Side-chain requirements of an antibody Fv against a DUF5348 protein

A phenylalanine on a β-strand of the target lay where the heavy-chain loops of the antibody converged. Around it were a tyrosine, a methionine and a lysine, also on strands, and loops bearing asparagine and glutamate. The target was a DUF5348 domain-containing protein from Paenibacillaceae, possibly a single domain of it, and the binder was an Fv of 225 residues. All structures and outcomes described here were model predictions, and experiments might show otherwise.

Target sequence: MLLLKLLSEPAHFKQAYEERWLIAVYKDSCLVEDGYPIEMFNSNTVKIAGTYYFVEECKFEGRLVIRQTSHSTIAQKTLA

Starting Fv: VH: QITLKESGPTLVKPTQTLTLTCTVSGFSLTSSLIHWIRQPPGKALEWLGVIKLNGKTDYNAAFMSRLTITKDNSKNQVVLTMNNMDPVDTATYYCARNQNPPPALYYWGQGTLVTVSS VL: DIQMTQSPSSLSASVGDRVTITCKASQDIFGNLAWYQQKPGKAPKLLIYDASDRATGVPDRFSGSGYGTDFTFTISSLQPEDIATYFCQQYDTNPYTFGQGTKLEIK

The two are predicted to dock like this:
Amino acid sequence: MLLLKLLSEPAHFKQAYEERWLIAVYKDSCLVEDGYPIEMFNSNTVKIAGTYYFVEECKFEGRLVIRQTSHSTIAQKTLA
Amino acid sequence: QITLKESGPTLVKPTQTLTLTCTVSGFSLTSSLIHWIRQPPGKALEWLGVIKLNGKTDYNAAFMSRLTITKDNSKNQVVLTMNNMDPVDTATYYCARNQNPPPALYYWGQGTLVTVSS
Amino acid sequence: DIQMTQSPSSLSASVGDRVTITCKASQDIFGNLAWYQQKPGKAPKLLIYDASDRATGVPDRFSGSGYGTDFTFTISSLQPEDIATYFCQQYDTNPYTFGQGTKLEIK
Repeated sequence: MLLLKLLSEPAHFKQAYEERWLIAVYKDSCLVEDGYPIEMFNSNTVKIAGTYYFVEECKFEGRLVIRQTSHSTIAQKTLA
Repeated sequence: QITLKESGPTLVKPTQTLTLTCTVSGFSLTSSLIHWIRQPPGKALEWLGVIKLNGKTDYNAAFMSRLTITKDNSKNQVVLTMNNMDPVDTATYYCARNQNPPPALYYWGQGTLVTVSS
Repeated sequence: DIQMTQSPSSLSASVGDRVTITCKASQDIFGNLAWYQQKPGKAPKLLIYDASDRATGVPDRFSGSGYGTDFTFTISSLQPEDIATYFCQQYDTNPYTFGQGTKLEIK
């Protein structure tokens, strides 16, 4: 399952940082960064993949991939 | 060459309004944040506020009732206005650039001492 | 406001000594910490940002470490030109508070 969230408040950035969400960064409607977690942030700046972004000139979309497995690998092999 | 320089009066009387101008060169105010910091003689540095790329400001709550920061991108100027000055506001005032990287203050003006006395 | 407490407030050391200064935040600031050097009559000079990253042009005898609330600044081999006051600043939460400073003298 994929959770998607626009990061627009300090609490959103904190959650994304602590839970290791992967971030897409948009500047002037163009995707400029994708697929890395937040390294550091404050109210003005977000650091991702060694690059610092000003919060006010970018949009940040976080995603968290939650693996949905209803069956174990052993159970699937047994059925085969 | 990147420079910042604070200018304005060096002596103000109590209750008067201080106006300081930070004139910048070698970079655009549309791509950098400008912070104002002060240092009373012999004391710790105090962060006053920041003006952001789009002109919005964040102020230290201890000063926000009497502090205004504005800028004119075309004139390369950032202006600090502080109302109702008091002798305890005597300090060296600095402007500094936040550029990313670093997300800290790499470029500082030389500072200007403002003395508040009768 | 986040209080930034430096230790010691002053110290004396000899050329070649390893010097260590600490900075403690009153709450979690993650790695949002910078170290500055200030000489009398001069503006501060940035040495370290993001707790451990050396600013451009800063000699590698200067280093920083820490995360959360406890931070350390080190000069590995003190030089005569390192006489100054050193202070930390947090930039996690408004207002971006500074430590009170550590005055470093050479014996």

Antibody residues carry the prefix H: or L: for the heavy or light chain, and target residues carry none. Numbering runs sequentially along each chain and follows no antibody scheme. Each candidate was built on, and compared with, the best design so far, called the template.

In the starting complex, the heavy chain covered Tyr52, Phe54 and the acidic loop holding Glu56 and Glu57. The light chain met the stretch from Met40 to Asn44, reached Tyr17 on a helix, and formed salt bridges to Lys47 through L:Asp50 and L:Asp53.

The first candidate was H:L33R/L:Y49L. H:Leu33, in CDR-H1, rested against Asn44 and Phe54, while the framework residue L:Tyr49 only grazed Tyr52. Under these substitutions, predicted binding to the target was far worse. The complex could not be modelled reliably. A long, charged arginine may have been a poor neighbour for Phe54, but its effect could not be separated from the loss of the light-chain ring.

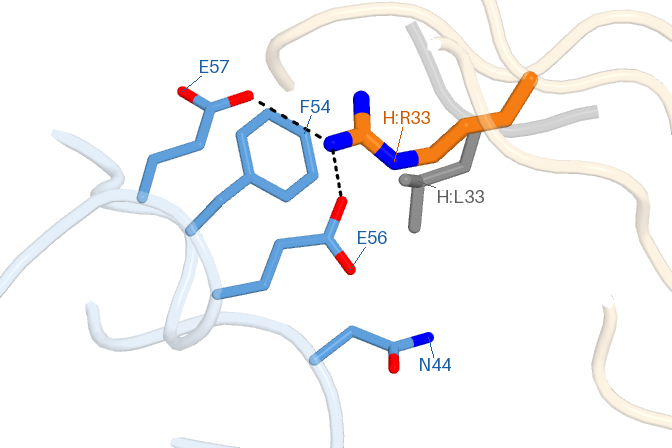
H:L33R is shown near Asn44, Phe54, Glu56 and Glu57, with the old side chain gray, the new one orange and target residues blue. In every panel, a dashed line is a polar contact in that particular model; some don't hold up in repeat predictions, and the text doesn't count them.

The substitution H:N100P altered a CDR-H3 asparagine that hydrogen-bonded to Thr45 and lay against Tyr52 and Phe54. This candidate's computed binding outperformed that of the template, and it became the new template. Proline gave up the hydrogen bond but packed against Thr45 and both rings, while L:Phe30 gained contacts with Lys14 and Phe41. A compact, nonpolar ring probably suited this aromatic patch, and it may also have stiffened a loop already rich in proline.

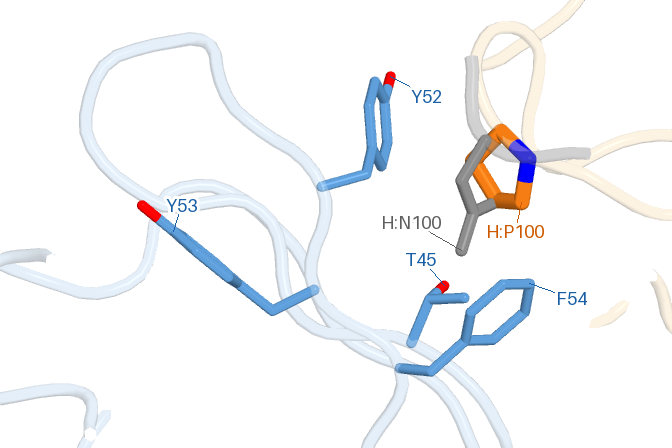
H:N100P is shown with Thr45, Tyr52, Tyr53 and Phe54 of the target.

H:K52V/H:P100L replaced that proline, seated on Thr45, Tyr52 and Phe54, together with H:Lys52 of CDR-H2, which brushed Asn44 and Glu56. In this candidate, predicted recognition of the target was far poorer, and no dependable binding geometry emerged. Leucine is nonpolar but lacks the compactness and backbone constraint of proline. That may have mattered, although the valine could also have been responsible.

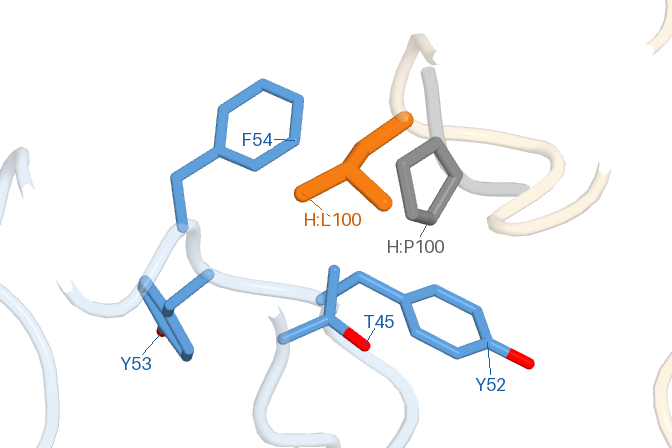
H:P100L is shown beside Thr45, Tyr52, Tyr53 and Phe54.

H:P100H changed only the proline that lay on Thr45 and the aromatic pair. The candidate probably bound the target much worse, according to the prediction, and its placement was too uncertain for contacts to be read. With asparagine, leucine and histidine all found in designs ranked below the proline form, the position appeared to call for the particular shape or rigidity of proline.

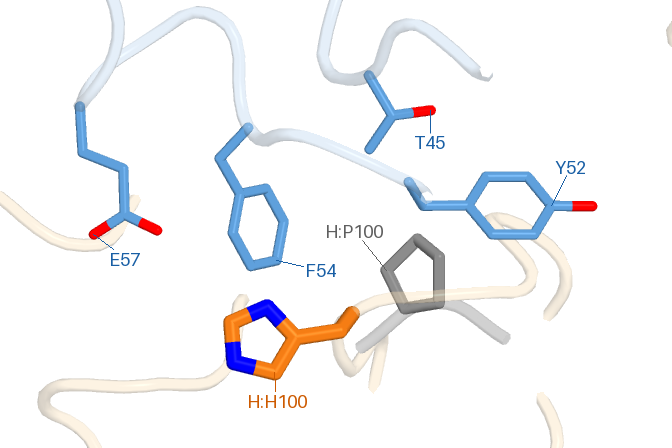
H:P100H, laid onto the template's pose, is shown with Thr45, Tyr52, Phe54 and Glu57.

In CDR-H2, H:L53W exchanged a leucine that packed against Phe54, Glu56 and Glu57 and made a backbone hydrogen bond to Glu56. The candidate was expected to bind far less avidly than the template. No convincing complex was obtained, possibly because the indole was too bulky for the space between Phe54 and the acidic loop.

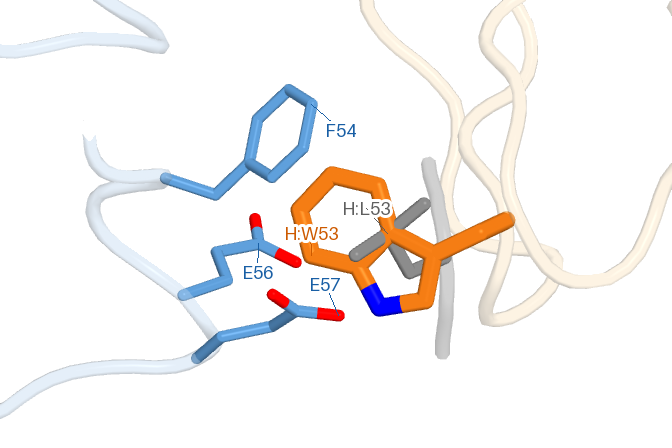
H:L53W is shown with Phe54, Glu56 and Glu57.

L:Y91T replaced a CDR-L3 tyrosine whose backbone hydrogen-bonded to Asn42. It seemed that the substitution left computed affinity for the target lower. Threonine kept the same bond, so the contacts did not explain the decline. The ring may have supported the surrounding antibody loops.

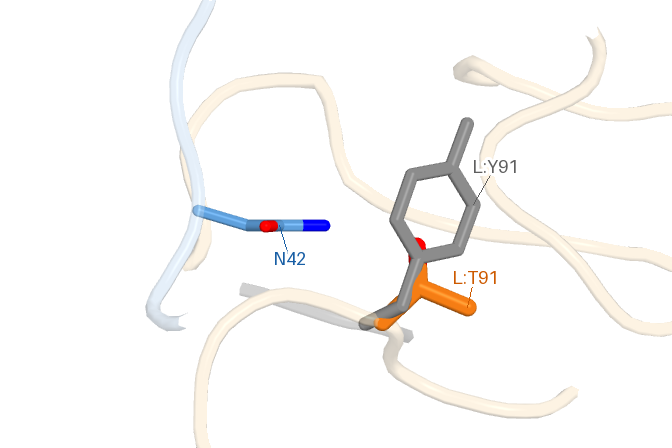
L:Y91T is shown next to Asn42.

H:L53A shortened the leucine lying against Phe54, Glu56 and Glu57 to a methyl side chain. Under this substitution, modelled binding was far worse, and the Fv could not be placed with confidence. Alanine presumably left empty the space that leucine had filled. Taken with tryptophan, it suggested a narrow range of acceptable sizes.

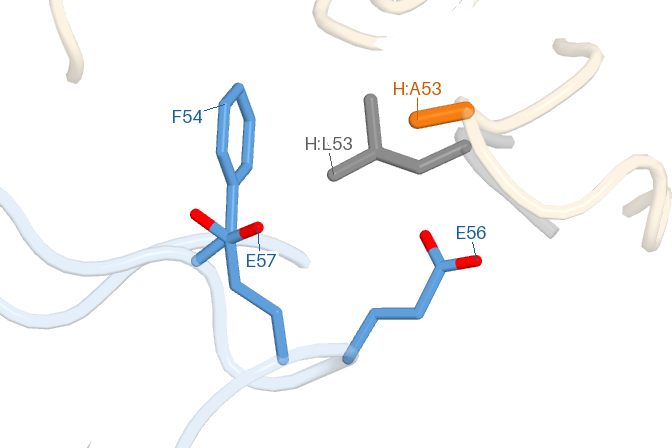
H:L53A, superimposed on the template's pose, is shown with Phe54, Glu56 and Glu57.

H:L53K put a positive charge where the same leucine met Phe54 and the glutamates. The candidate's predicted binding fell short of the template's. Lysine retained the packing on Phe54 and Glu56, kept the backbone bond and formed a salt bridge with Glu57. However, H:Asn54 lost a hydrogen bond to Glu56, and L:Asp28 came near the like charge of Glu18. The aliphatic stem of lysine probably stood in for leucine better than alanine or tryptophan had, but the new ion pair evidently did not repay the other changes.

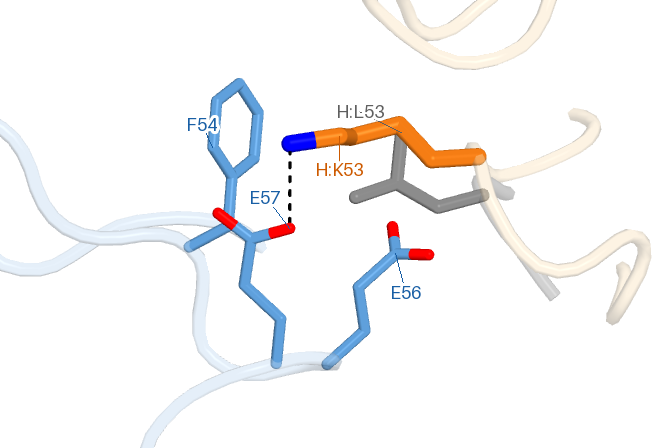
H:L53K is shown among Phe54, Glu56 and Glu57.

In H:N98H/L:Y96Q, the residues replaced were H:Asn98 of CDR-H3, in marginal contact with Asn44 and Phe54, and L:Tyr96 of CDR-L3, hydrogen-bonded to Asn44. Recognition of the target was predicted to be poorer. Histidine packed against Asn44, but glutamine scarcely reached it. H:Leu33 lost its contact with Asn44 and L:Tyr91 its backbone bond to Asn42, although H:Lys52 now touched Glu56 and L:Asn32 bonded to Asn42. The fit around these target asparagines was probably disturbed, by either substitution or both.

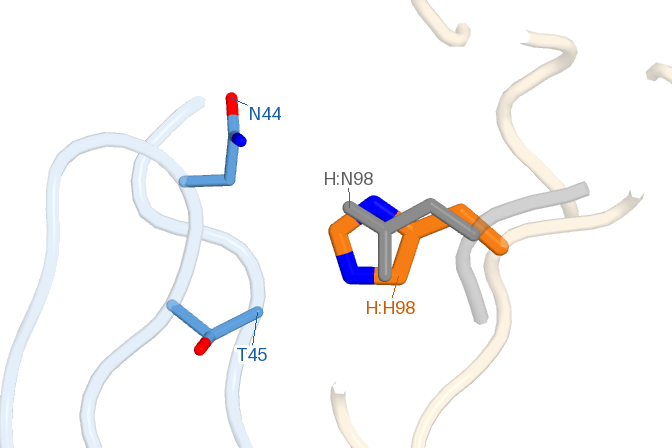
H:N98H is shown with Asn44 and Thr45.

H:N54G removed a CDR-H2 side chain that both packed against and hydrogen-bonded to Glu56. The candidate probably bound about as well as the template, as modelled, and was not carried forward. Only the backbone hydrogen bond to Glu56 remained. The amide's contacts therefore seemed to be worth little, as often happens where water competes for a polar group.

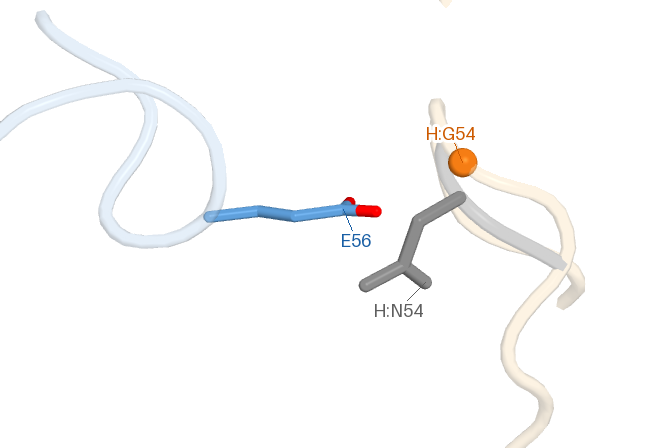
H:N54G is shown beside Glu56.

In CDR-L1, L:F30L replaced a phenylalanine lying against Lys14, Tyr17 and Phe41. This candidate was predicted to bind more avidly than the template and took its place. Leucine stayed on Tyr17 and Phe41 but no longer touched Lys14. No new contact accounted for the gain, though a smaller, more flexible side chain may have settled more easily between helix and strand.

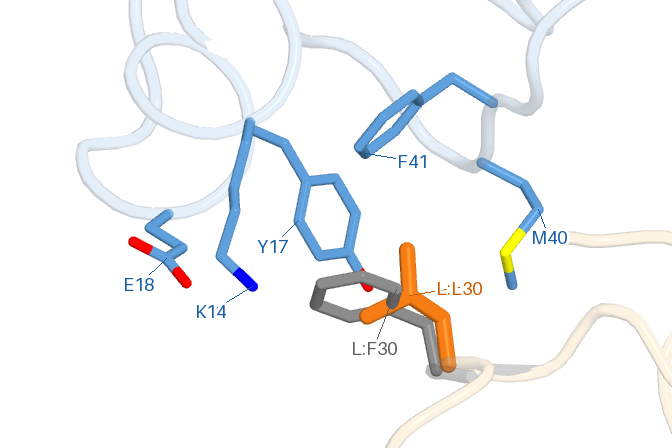
L:F30L is shown with Lys14, Tyr17, Glu18, Met40 and Phe41.

H:N54S/L:L30Q changed both the asparagine bonded to Glu56 and the new leucine on Tyr17 and Phe41. The pair appeared to leave predicted affinity higher, and this candidate became the template. Serine preserved the backbone and side-chain hydrogen bonds to Glu56. Glutamine packed against Tyr17, Met40 and Phe41 and hydrogen-bonded to the backbone of Phe41. Elsewhere, H:Lys52 settled against Glu56 and L:Tyr96 bonded to Asn42, while L:Asn32 lost contact with Met40. Glutamine plausibly helped by combining a packing stem with an amide that could pair with the strand, but neither substitution was examined alone.

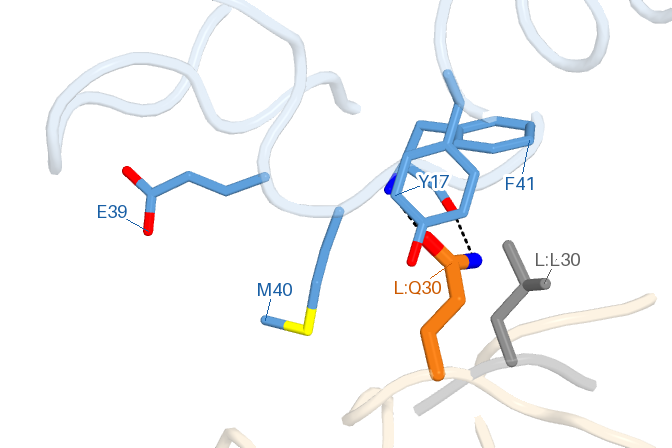
L:L30Q is shown with Tyr17, Glu39, Met40 and Phe41.

H:L33V/L:Y49W shortened the leucine on Asn44 and Phe54 and enlarged the framework tyrosine at the fringe of Tyr52. Under these substitutions, computed binding was far worse. Tryptophan packed against Tyr52, but valine made only glancing contact with Asn44 and Phe54, and L:Tyr96 traded its bond to Asn42 for one to Ser43. The loosened packing at H:33 was a plausible cause, although a cost from the tryptophan could not be excluded.

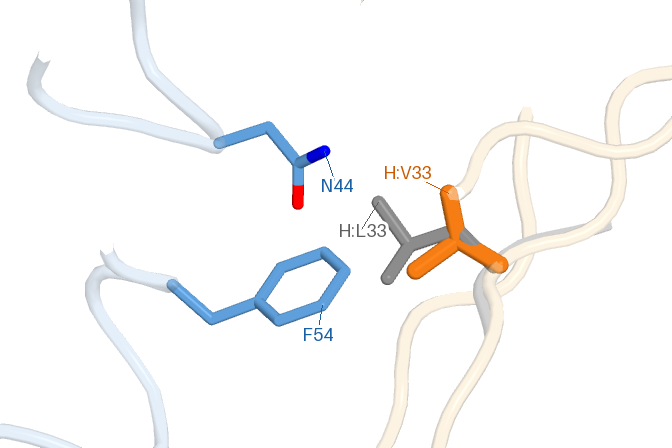
H:L33V is shown facing Asn44 and Phe54.

H:L33E placed an acid where the leucine met Asn44 and Phe54. In predicted binding, the candidate underperformed the template. Glutamate still packed against both residues and added a hydrogen bond to Asn44, but it lay close to Glu56. H:Leu53 lost its packing on Glu56 and L:Tyr96 its bond to Asn42, while L:Asp53 regained a salt bridge to Lys47 that the template lacked. Charge repulsion and the cost of partly burying a carboxylate probably outweighed the gains.

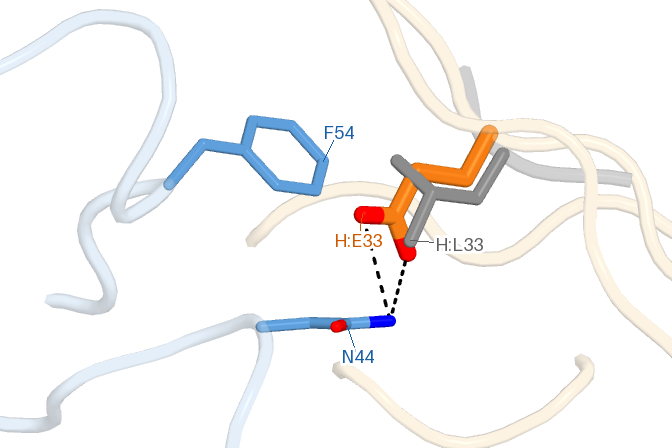
H:L33E is shown with Asn44 and Phe54.

H:L33N gave the same position, against Asn44 and Phe54, a neutral polar side chain of similar outline to leucine. Modelled recognition of the target was far poorer. Asparagine hardly reached either residue, and H:Leu53 and H:Pro100 lost their packing on Glu56 and Tyr52, respectively. L:Tyr96 shifted from Asn42 to Ser43, and L:Asp53 again paired with Lys47. Since glutamate had kept the local packing and cost less, contact with Asn44 and Phe54 seemed to matter more here than neutrality.

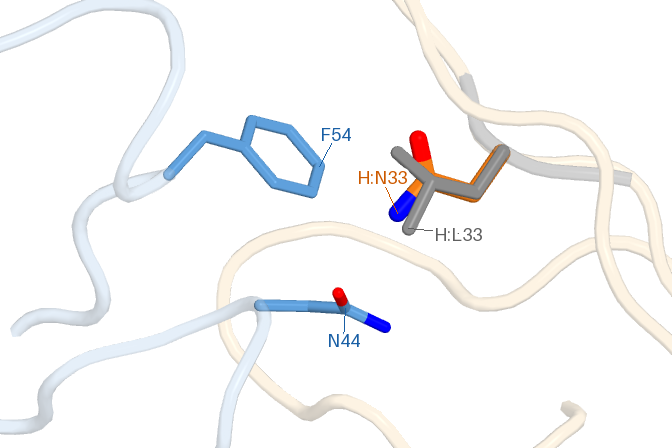
H:L33N is shown beside Asn44 and Phe54.

L:Y91I put a branched aliphatic residue in place of the tyrosine whose backbone bonded to Asn42. By the prediction, this candidate probably bound the target worse. The backbone bond survived, while L:Tyr96 moved its hydrogen bond from Asn42 to Ser43. As with threonine, the residue's own contacts offered no explanation. Both replacements were smaller and β-branched, and may have supported the loop less well than tyrosine.

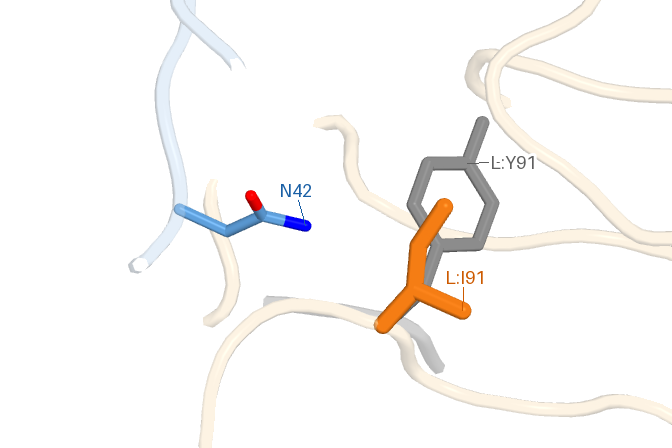
L:Y91I is shown with Asn42.

The best design of the series was H:N54S/H:N100P/L:F30Q, named relative to the starting Fv. Its predicted binding was far better than that of the start, and its interface was modelled with confidence.

Final Fv: VH: QITLKESGPTLVKPTQTLTLTCTVSGFSLTSSLIHWIRQPPGKALEWLGVIKLSGKTDYNAAFMSRLTITKDNSKNQVVLTMNNMDPVDTATYYCARNQPPPPALYYWGQGTLVTVSS VL: DIQMTQSPSSLSASVGDRVTITCKASQDIQGNLAWYQQKPGKAPKLLIYDASDRATGVPDRFSGSGYGTDFTFTISSLQPEDIATYFCQQYDTNPYTFGQGTKLEIK

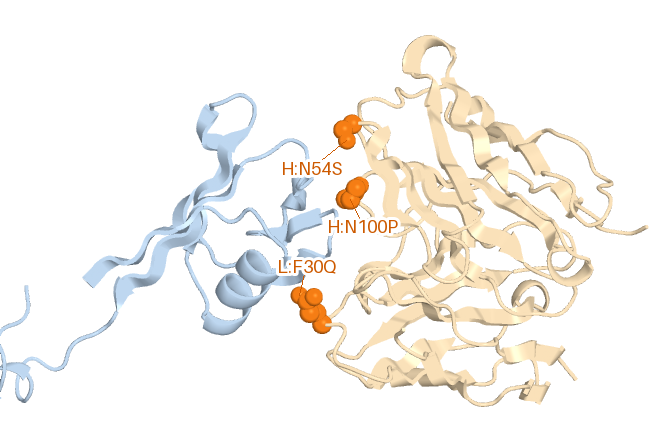
The whole final complex is shown with the target pale blue, the binder pale orange and the side chains that differ from the start as orange spheres.

Overall, the predictions favored closely fitted nonpolar side chains around Phe54: leucine at H:33 and H:53, and proline at H:100, which joined H:Pro101 and H:Pro103 on Tyr52. At the margins they accepted polar residues. H:54 kept its backbone bond to Glu56 as asparagine, glycine or serine. At L:30, leucine was preferred to phenylalanine, and glutamine bonded to the Phe41 backbone ranked higher still in the company of H:Ser54. Tyrosine was favored at L:91. The best design also kept L:Tyr96 on Asn42, L:Tyr67 on Tyr17 and L:Asp50 on Lys47 and Tyr52, although their individual worth was not established.

The predictions argued against much larger or smaller residues at H:53, polar or charged ones at H:33, replacement of H:Pro100, and small β-branched residues at L:91. Around Phe54, they favored a snug nonpolar fit over an added hydrogen bond or salt bridge.